The target was a DUF2790 domain-containing protein from Burkholderiales: MKPIHCLPALLFLASTLAFSGQIKSKDEAIKLAIDAIHKYHLTTLKDECGVADVIEKPSYFEIIVRELHTKNCGGTPETGPRLFNVRVRKHDGQLTSDVYDGTNYKRVDHQLVPAR

The starting binder was a 125-residue nanobody: QLQLQESGPGLVKPSETLSLTCTVSGGSIINSDYFWGWIRQPPGKGLEWIGHIYYSGNAFYNPSLENRVTISVDTSKNQFSLKLSSVTAADTAVYYCARDPVYRLSGPGDNFDYRGQGTLVTVSS

Predicted structure:
Amino acid sequence: MKPIHCLPALLFLASTLAFSGQIKSKDEAIKLAIDAIHKYHLTTLKDECGVADVIEKPSYFEIIVRELHTKNCGGTPETGPRLFNVRVRKHDGQLTSDVYDGTNYKRVDHQLVPAR
Amino acid sequence: QLQLQESGPGLVKPSETLSLTCTVSGGSIINSDYFWGWIRQPPGKGLEWIGHIYYSGNAFYNPSLENRVTISVDTSKNQFSLKLSSVTAADTAVYYCARDPVYRLSGPGDNFDYRGQGTLVTVSS
């Protein structure tokens, strides 16, 4: 990074020039979603108490994040509520999610406000 | 060696309920590393995930089917089952029972997908 003061436009250009590889498999998509969940603190759920189901769509992988109710994790037996989805775009791995407002899919690029 | 065997009627009338059972042998259905699930392949189409169940009874379904699908587990018989209600000709497919890895948020496991031989179910008058 060159020593240029306050140049958000150059950061955008650097971001647009960043190469992201095509996502070819469910396992790659799940890994990207899990990494983002931890990096941006998208849930307070303990890791062993959440699961990620994946559905492949033509242009993205839909990752459905759910609670897993067990003796150690609590919750009503036989239920597993959906928390949020993460969409992993196949072309470049861009992540979007409805986690921020429960409805709209937004780019995953900032931390979630705690205590949701 | 693990084996998954589908059983159930091969012909179901429209508006009725499709019902299949998967018998697990060579391993226990009580296994924290796996879900027990169903997938299908309609003629000329790709595979469609229907849903899967943890041995404790936690079931998770494809949202496109969840209004019509129930998956159940009977640990005493080492079996799990599928019921798909209100079937139409669009539900004609080869149905497979499957062992799916559990993808916990702690990270992906090294578990291997496994699938039965499949059974054709035809929805027809």

The site spanned target strands carrying Val51, Asp53 and Arg66, with neighboring helices and loops. The binder's CDR2 lay against target Arg66 and Leu68, while its CDR3 reached target Asp27, His38 and the stretch from Asp47 to Ala52. Numbering is sequential along each chain, not by an antibody scheme. All structures were computed, so every binding effect is a prediction, not a measurement.

Each step modified the best design so far, called the parent sequence. After Phe60→Thr in CDR2 and Ser106→Met in CDR3, predicted affinity stood far below the parent's. Phe60 had rested against target Val51, Arg66, Leu68 and Gly80, whereas Ser106 only grazed target Asp47. Losing the broad ring may have mattered, but the variant had no reliable placement to inspect.

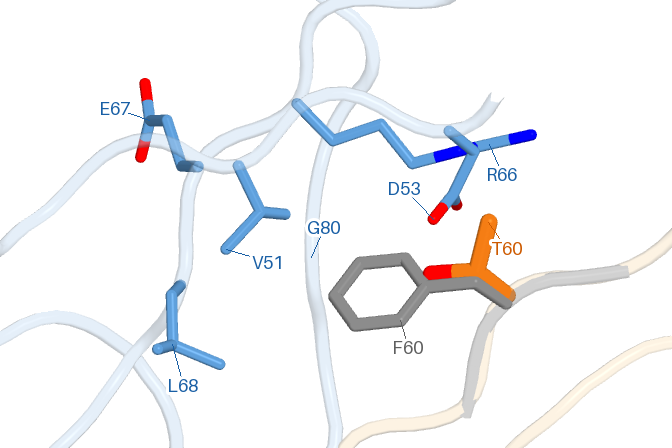
Phe60→Thr overlaid on the earlier pose, with the old side chain gray, the new one orange and target residues, including Val51 and Arg66, blue. Each close-up shows one of several predicted models, with close polar atoms joined by dashes; only those that persist from model to model count as bonds in the text.

Ser56→Thr in CDR2 with Asp113→Gly in CDR3 was predicted to make a better binder, and both were kept. Threonine brushed target Pro77 as well as His69, while glycine gave up a faint contact with target Lys26. These marginal contacts did not explain the gain.

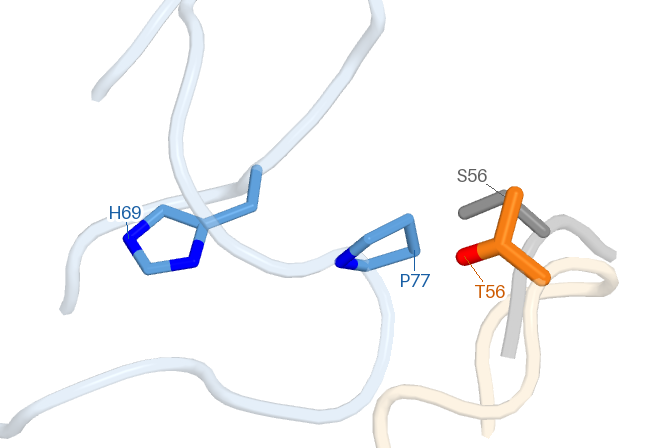
Ser56→Thr beside target His69 and Pro77.

With Tyr54→His and the reversal Thr56→Ser, both in CDR2, binding was expected to decrease. Histidine still met target Leu68 and position 56 stayed peripheral, but binder Phe35 lost contact with target Val51. Either replacement could have been responsible.

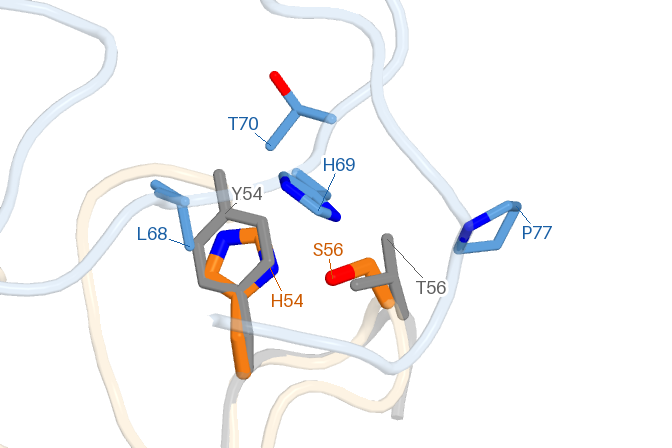
Tyr54→His and Thr56→Ser near target Leu68, His69 and Pro77.

The CDR3 pair Arg104→Ile and Leu105→Phe likely lost heavily on binding. Arg104 had hydrogen-bonded to the backbone of target Glu48, and Leu105 had used its own backbone to bond with target His38, Asp47 and Gly50. Differently shaped side chains might have upset this close fit, though no dependable pose emerged.

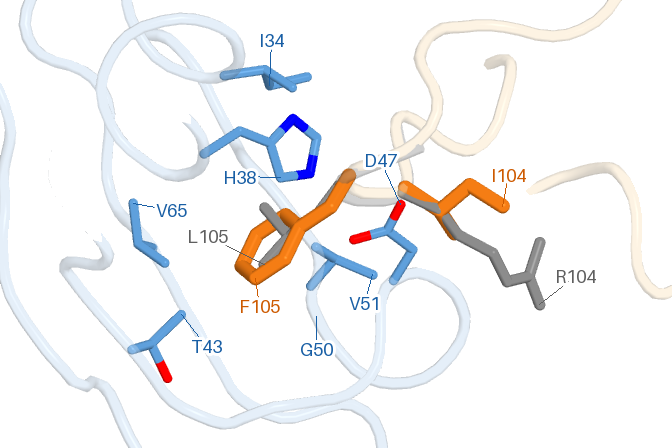
Arg104→Ile and Leu105→Phe with target His38, Asp47 and Gly50.

Following Tyr54→Phe and Leu105→Arg, the nanobody was predicted to bind far less tightly, and its position became uncertain. The first replacement removed a hydroxyl from the ring touching target Leu68. The second put a long, charged side chain where leucine had nestled against target Asp47 and Gly50.

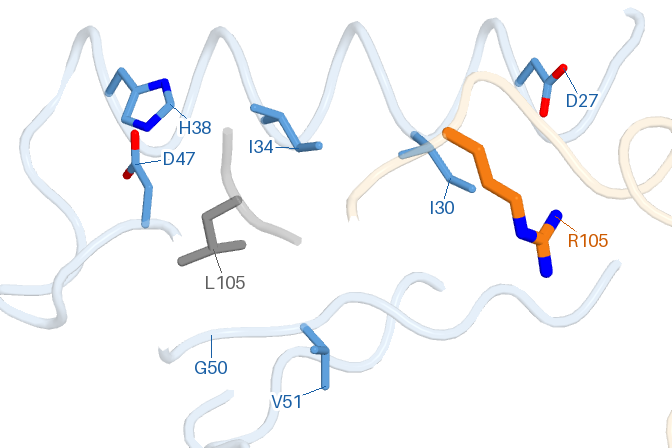
Leu105→Arg overlaid on the earlier pose, with target His38, Asp47 and Gly50.

Computed affinity after Leu105→Asp and Ser106→Asp fell far below the parent's, with no convincing binding mode. Both positions lay against target Asp47 in the parent sequence, so repulsion between negative charges was a plausible cause.

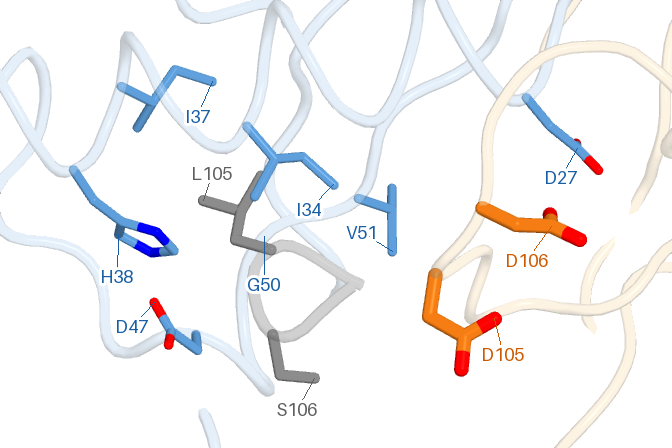
Leu105→Asp and Ser106→Asp overlaid on the earlier pose, with target His38 and Asp47.

Combining Arg104→Ile with Leu105→Asp was predicted to leave a much poorer binder, again without a trustworthy pose. The pair removed a positive charge beside target Glu48 and added a negative one near target Asp47, probably a poor match for this acidic patch.

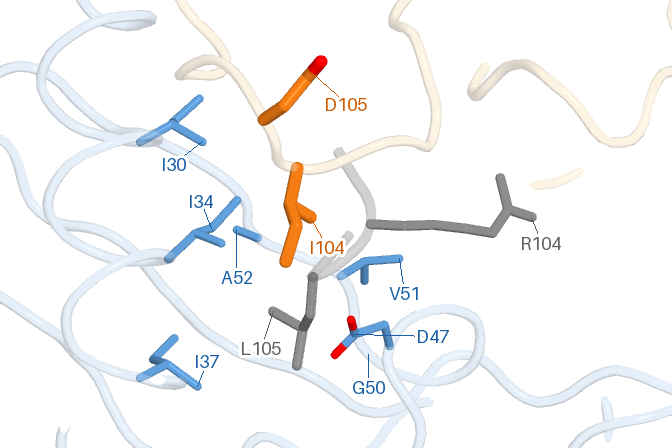
Arg104→Ile and Leu105→Asp overlaid on the earlier pose, with target Ile34, Asp47 and Gly50.

With Asn58→Ser alone in CDR2, binding was expected to stay about level, and the parent sequence was retained. Asparagine had hydrogen-bonded to the target backbone at Pro77 and Thr79. The shorter serine kept the Thr79 bond and exchanged the other for one to target Arg66, apparently an even trade.

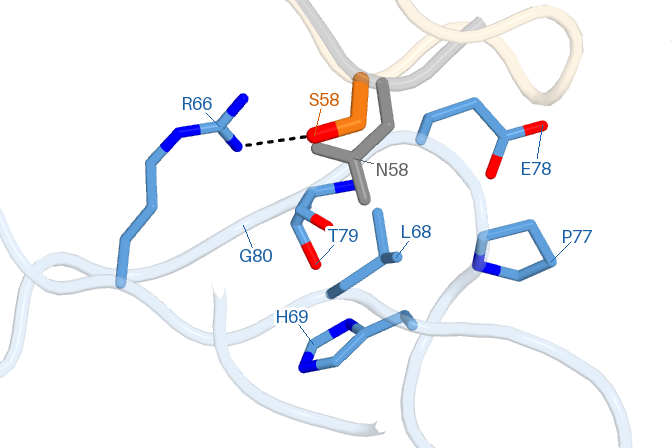
Asn58→Ser among target Arg66, Pro77 and Thr79.

Against the parent sequence, Tyr103→Leu with Ser106→Leu likely lost on binding by a wide margin. In CDR3, Tyr103 had hydrogen-bonded to target Asp27, leaned on Ile30 and paired backbones with Ala52. Leucine offered neither ring nor hydroxyl there, and at 106 it added greasy bulk near target Asp47. The variant could not be placed reliably.

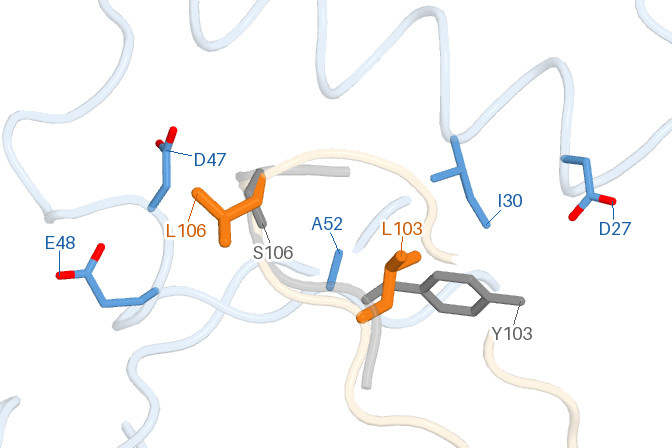
Tyr103→Leu and Ser106→Leu with target Asp27, Ile30 and Asp47.

Following Phe35→Pro in CDR1 and Leu105→Val, modeled binding was far weaker and the pose unresolved. Proline removed the ring that had covered target Val51, while branched valine may have disturbed the backbone bonds to target Asp47 and Gly50.

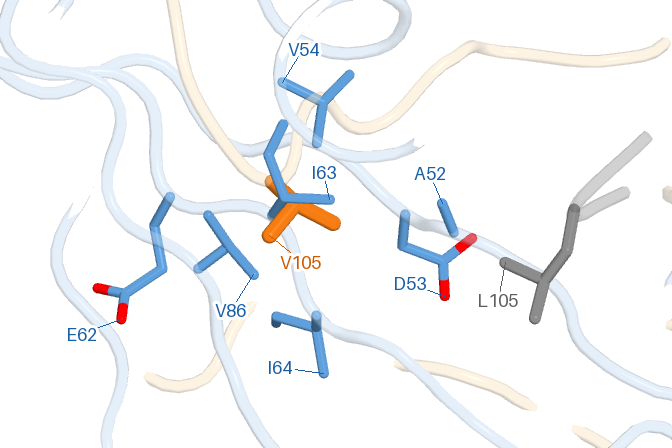
Leu105→Val overlaid on the earlier pose, with target Ala52, Asp53 and Ile64.

Predicted affinity after Phe35→Leu and Ser106→Asp stood far below that of the parent sequence. Leu35 no longer reached target Val51, and binder Arg104 stopped packing against target Glu48. Asp106 remained against target Asp47, so both lost packing and charge repulsion could have contributed.

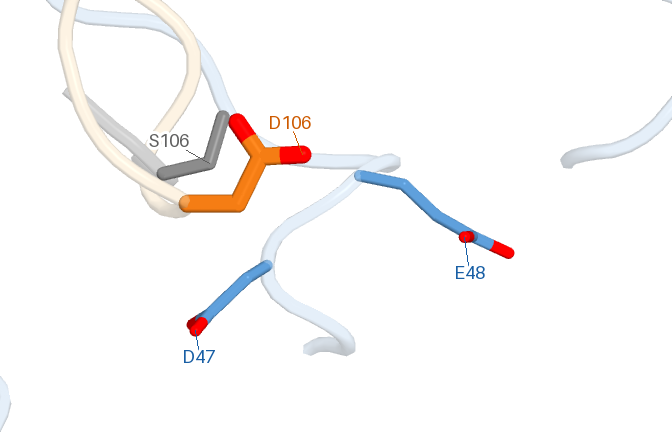
Ser106→Asp beside target Asp47 and Glu48.

Asn58→Ser with Phe60→Tyr was predicted to make a poorer binder. Serine bonded to the target backbone at Thr79 and Gly80, and the ring at 60 kept target Arg66 but traded Gly80 for Ile64. Binder Thr56 gained a bond to target Pro77, yet framework residues Trp49 and Pro63 lost their respective contacts with target Asp53 and Ile64. Since Ser58 alone had been neutral, the added tyrosine hydroxyl was the likelier cause.

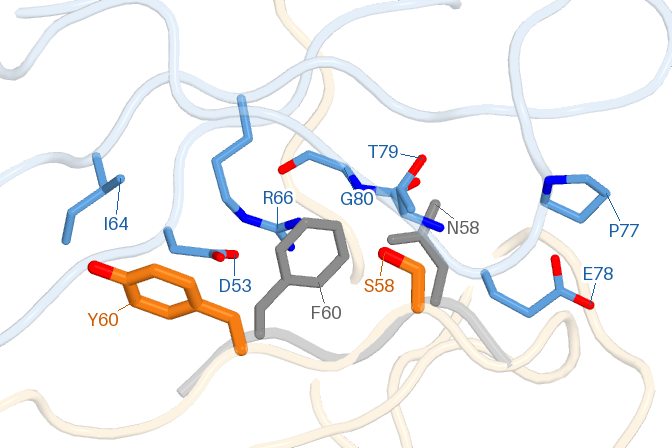
Asn58→Ser and Phe60→Tyr near target Ile64, Arg66 and Thr79.

With Asn58→Ser and the CDR3 replacement Pro108→Ile, binding was expected to increase, and both were carried forward. Proline had made no lasting contact, whereas isoleucine settled against target Ile30. Ser58 bonded to target Arg66 and Thr79, and binder Thr56 to target Pro77, although some framework packing was lost. Given serine's neutral result alone, the new hydrophobic contact probably helped.

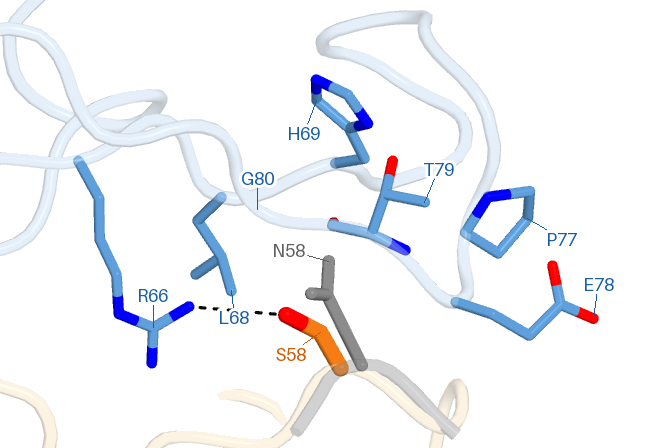
Asn58→Ser with target Arg66, Pro77 and Thr79.

Arg104→Tyr likely tied with the new parent sequence on binding and was not kept. Tyrosine gave up the hydrogen bond to target Glu48 but spread across Glu48, Val51 and Leu68, so wider packing may have compensated.

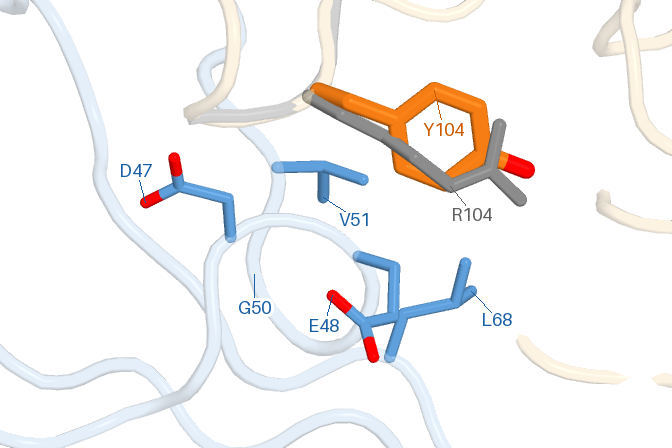
Arg104→Tyr beside target Glu48, Val51 and Leu68.

Following Ala59→Pro in CDR2, the nanobody was predicted to bind more tightly, and proline was kept. Both residues merely skimmed target Glu78. Elsewhere, binder Trp49 regained target Asp53 and binder Phe60 regained target Val51 and Leu68, while the bonds from Thr56 to target Pro77 and Ser58 to target Arg66 disappeared. Proline restricts the backbone and may have held the loop in a shape that packed better.

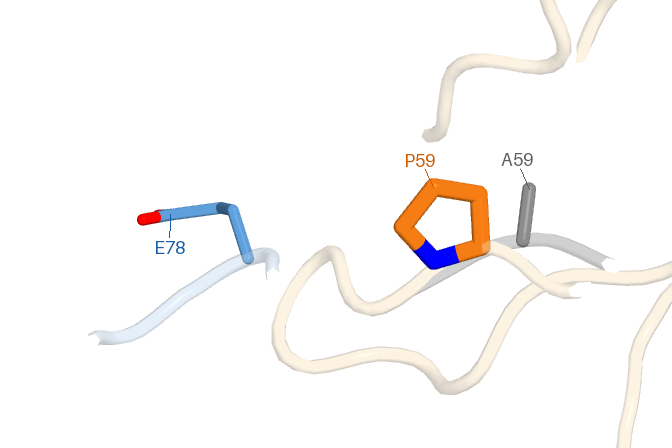
Ala59→Pro beside target Glu78.

The best design combined Ser56→Thr, Asn58→Ser, Ala59→Pro, Pro108→Ile and Asp113→Gly. It had a confidently modeled interface and was predicted to bind far better than the start: QLQLQESGPGLVKPSETLSLTCTVSGGSIINSDYFWGWIRQPPGKGLEWIGHIYYTGSPFYNPSLENRVTISVDTSKNQFSLKLSSVTAADTAVYYCARDPVYRLSGIGDNFGYRGQGTLVTVSS

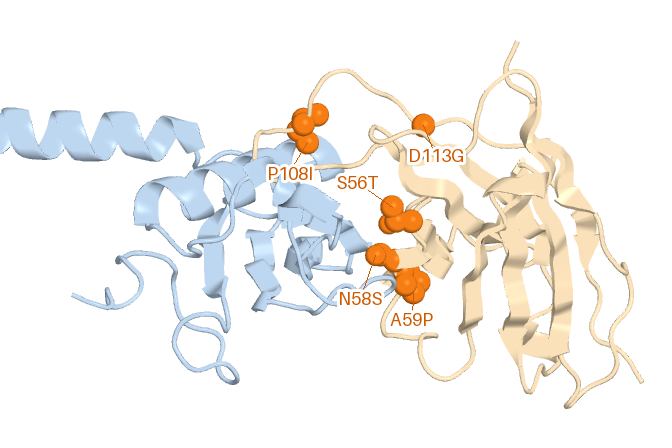
The final complex, with the target pale blue, the binder pale orange and the changed side chains as orange spheres.

For this target, the predictions favored an aromatic core: binder Phe35 and Phe60 over target Val51, Tyr54 on target Leu68, and Tyr103 reaching target Asp27 and Ile30. Binder Trp49 and His52, never varied, met target Asp53. CDR3 fared best with leucine at 105, anchored through its backbone, serine at 106 and hydrophobic isoleucine at 108, while 104 accepted arginine or tyrosine. In CDR2, the favored combination was threonine at 56, a small polar residue at 58 and proline at 59.

The predictions argued against acidic side chains near target Asp47, losing the rings at 35, 60 or 103, tyrosine at 60, and replacing Leu105. Each of those warnings came from paired replacements, so the individual costs remained uncertain.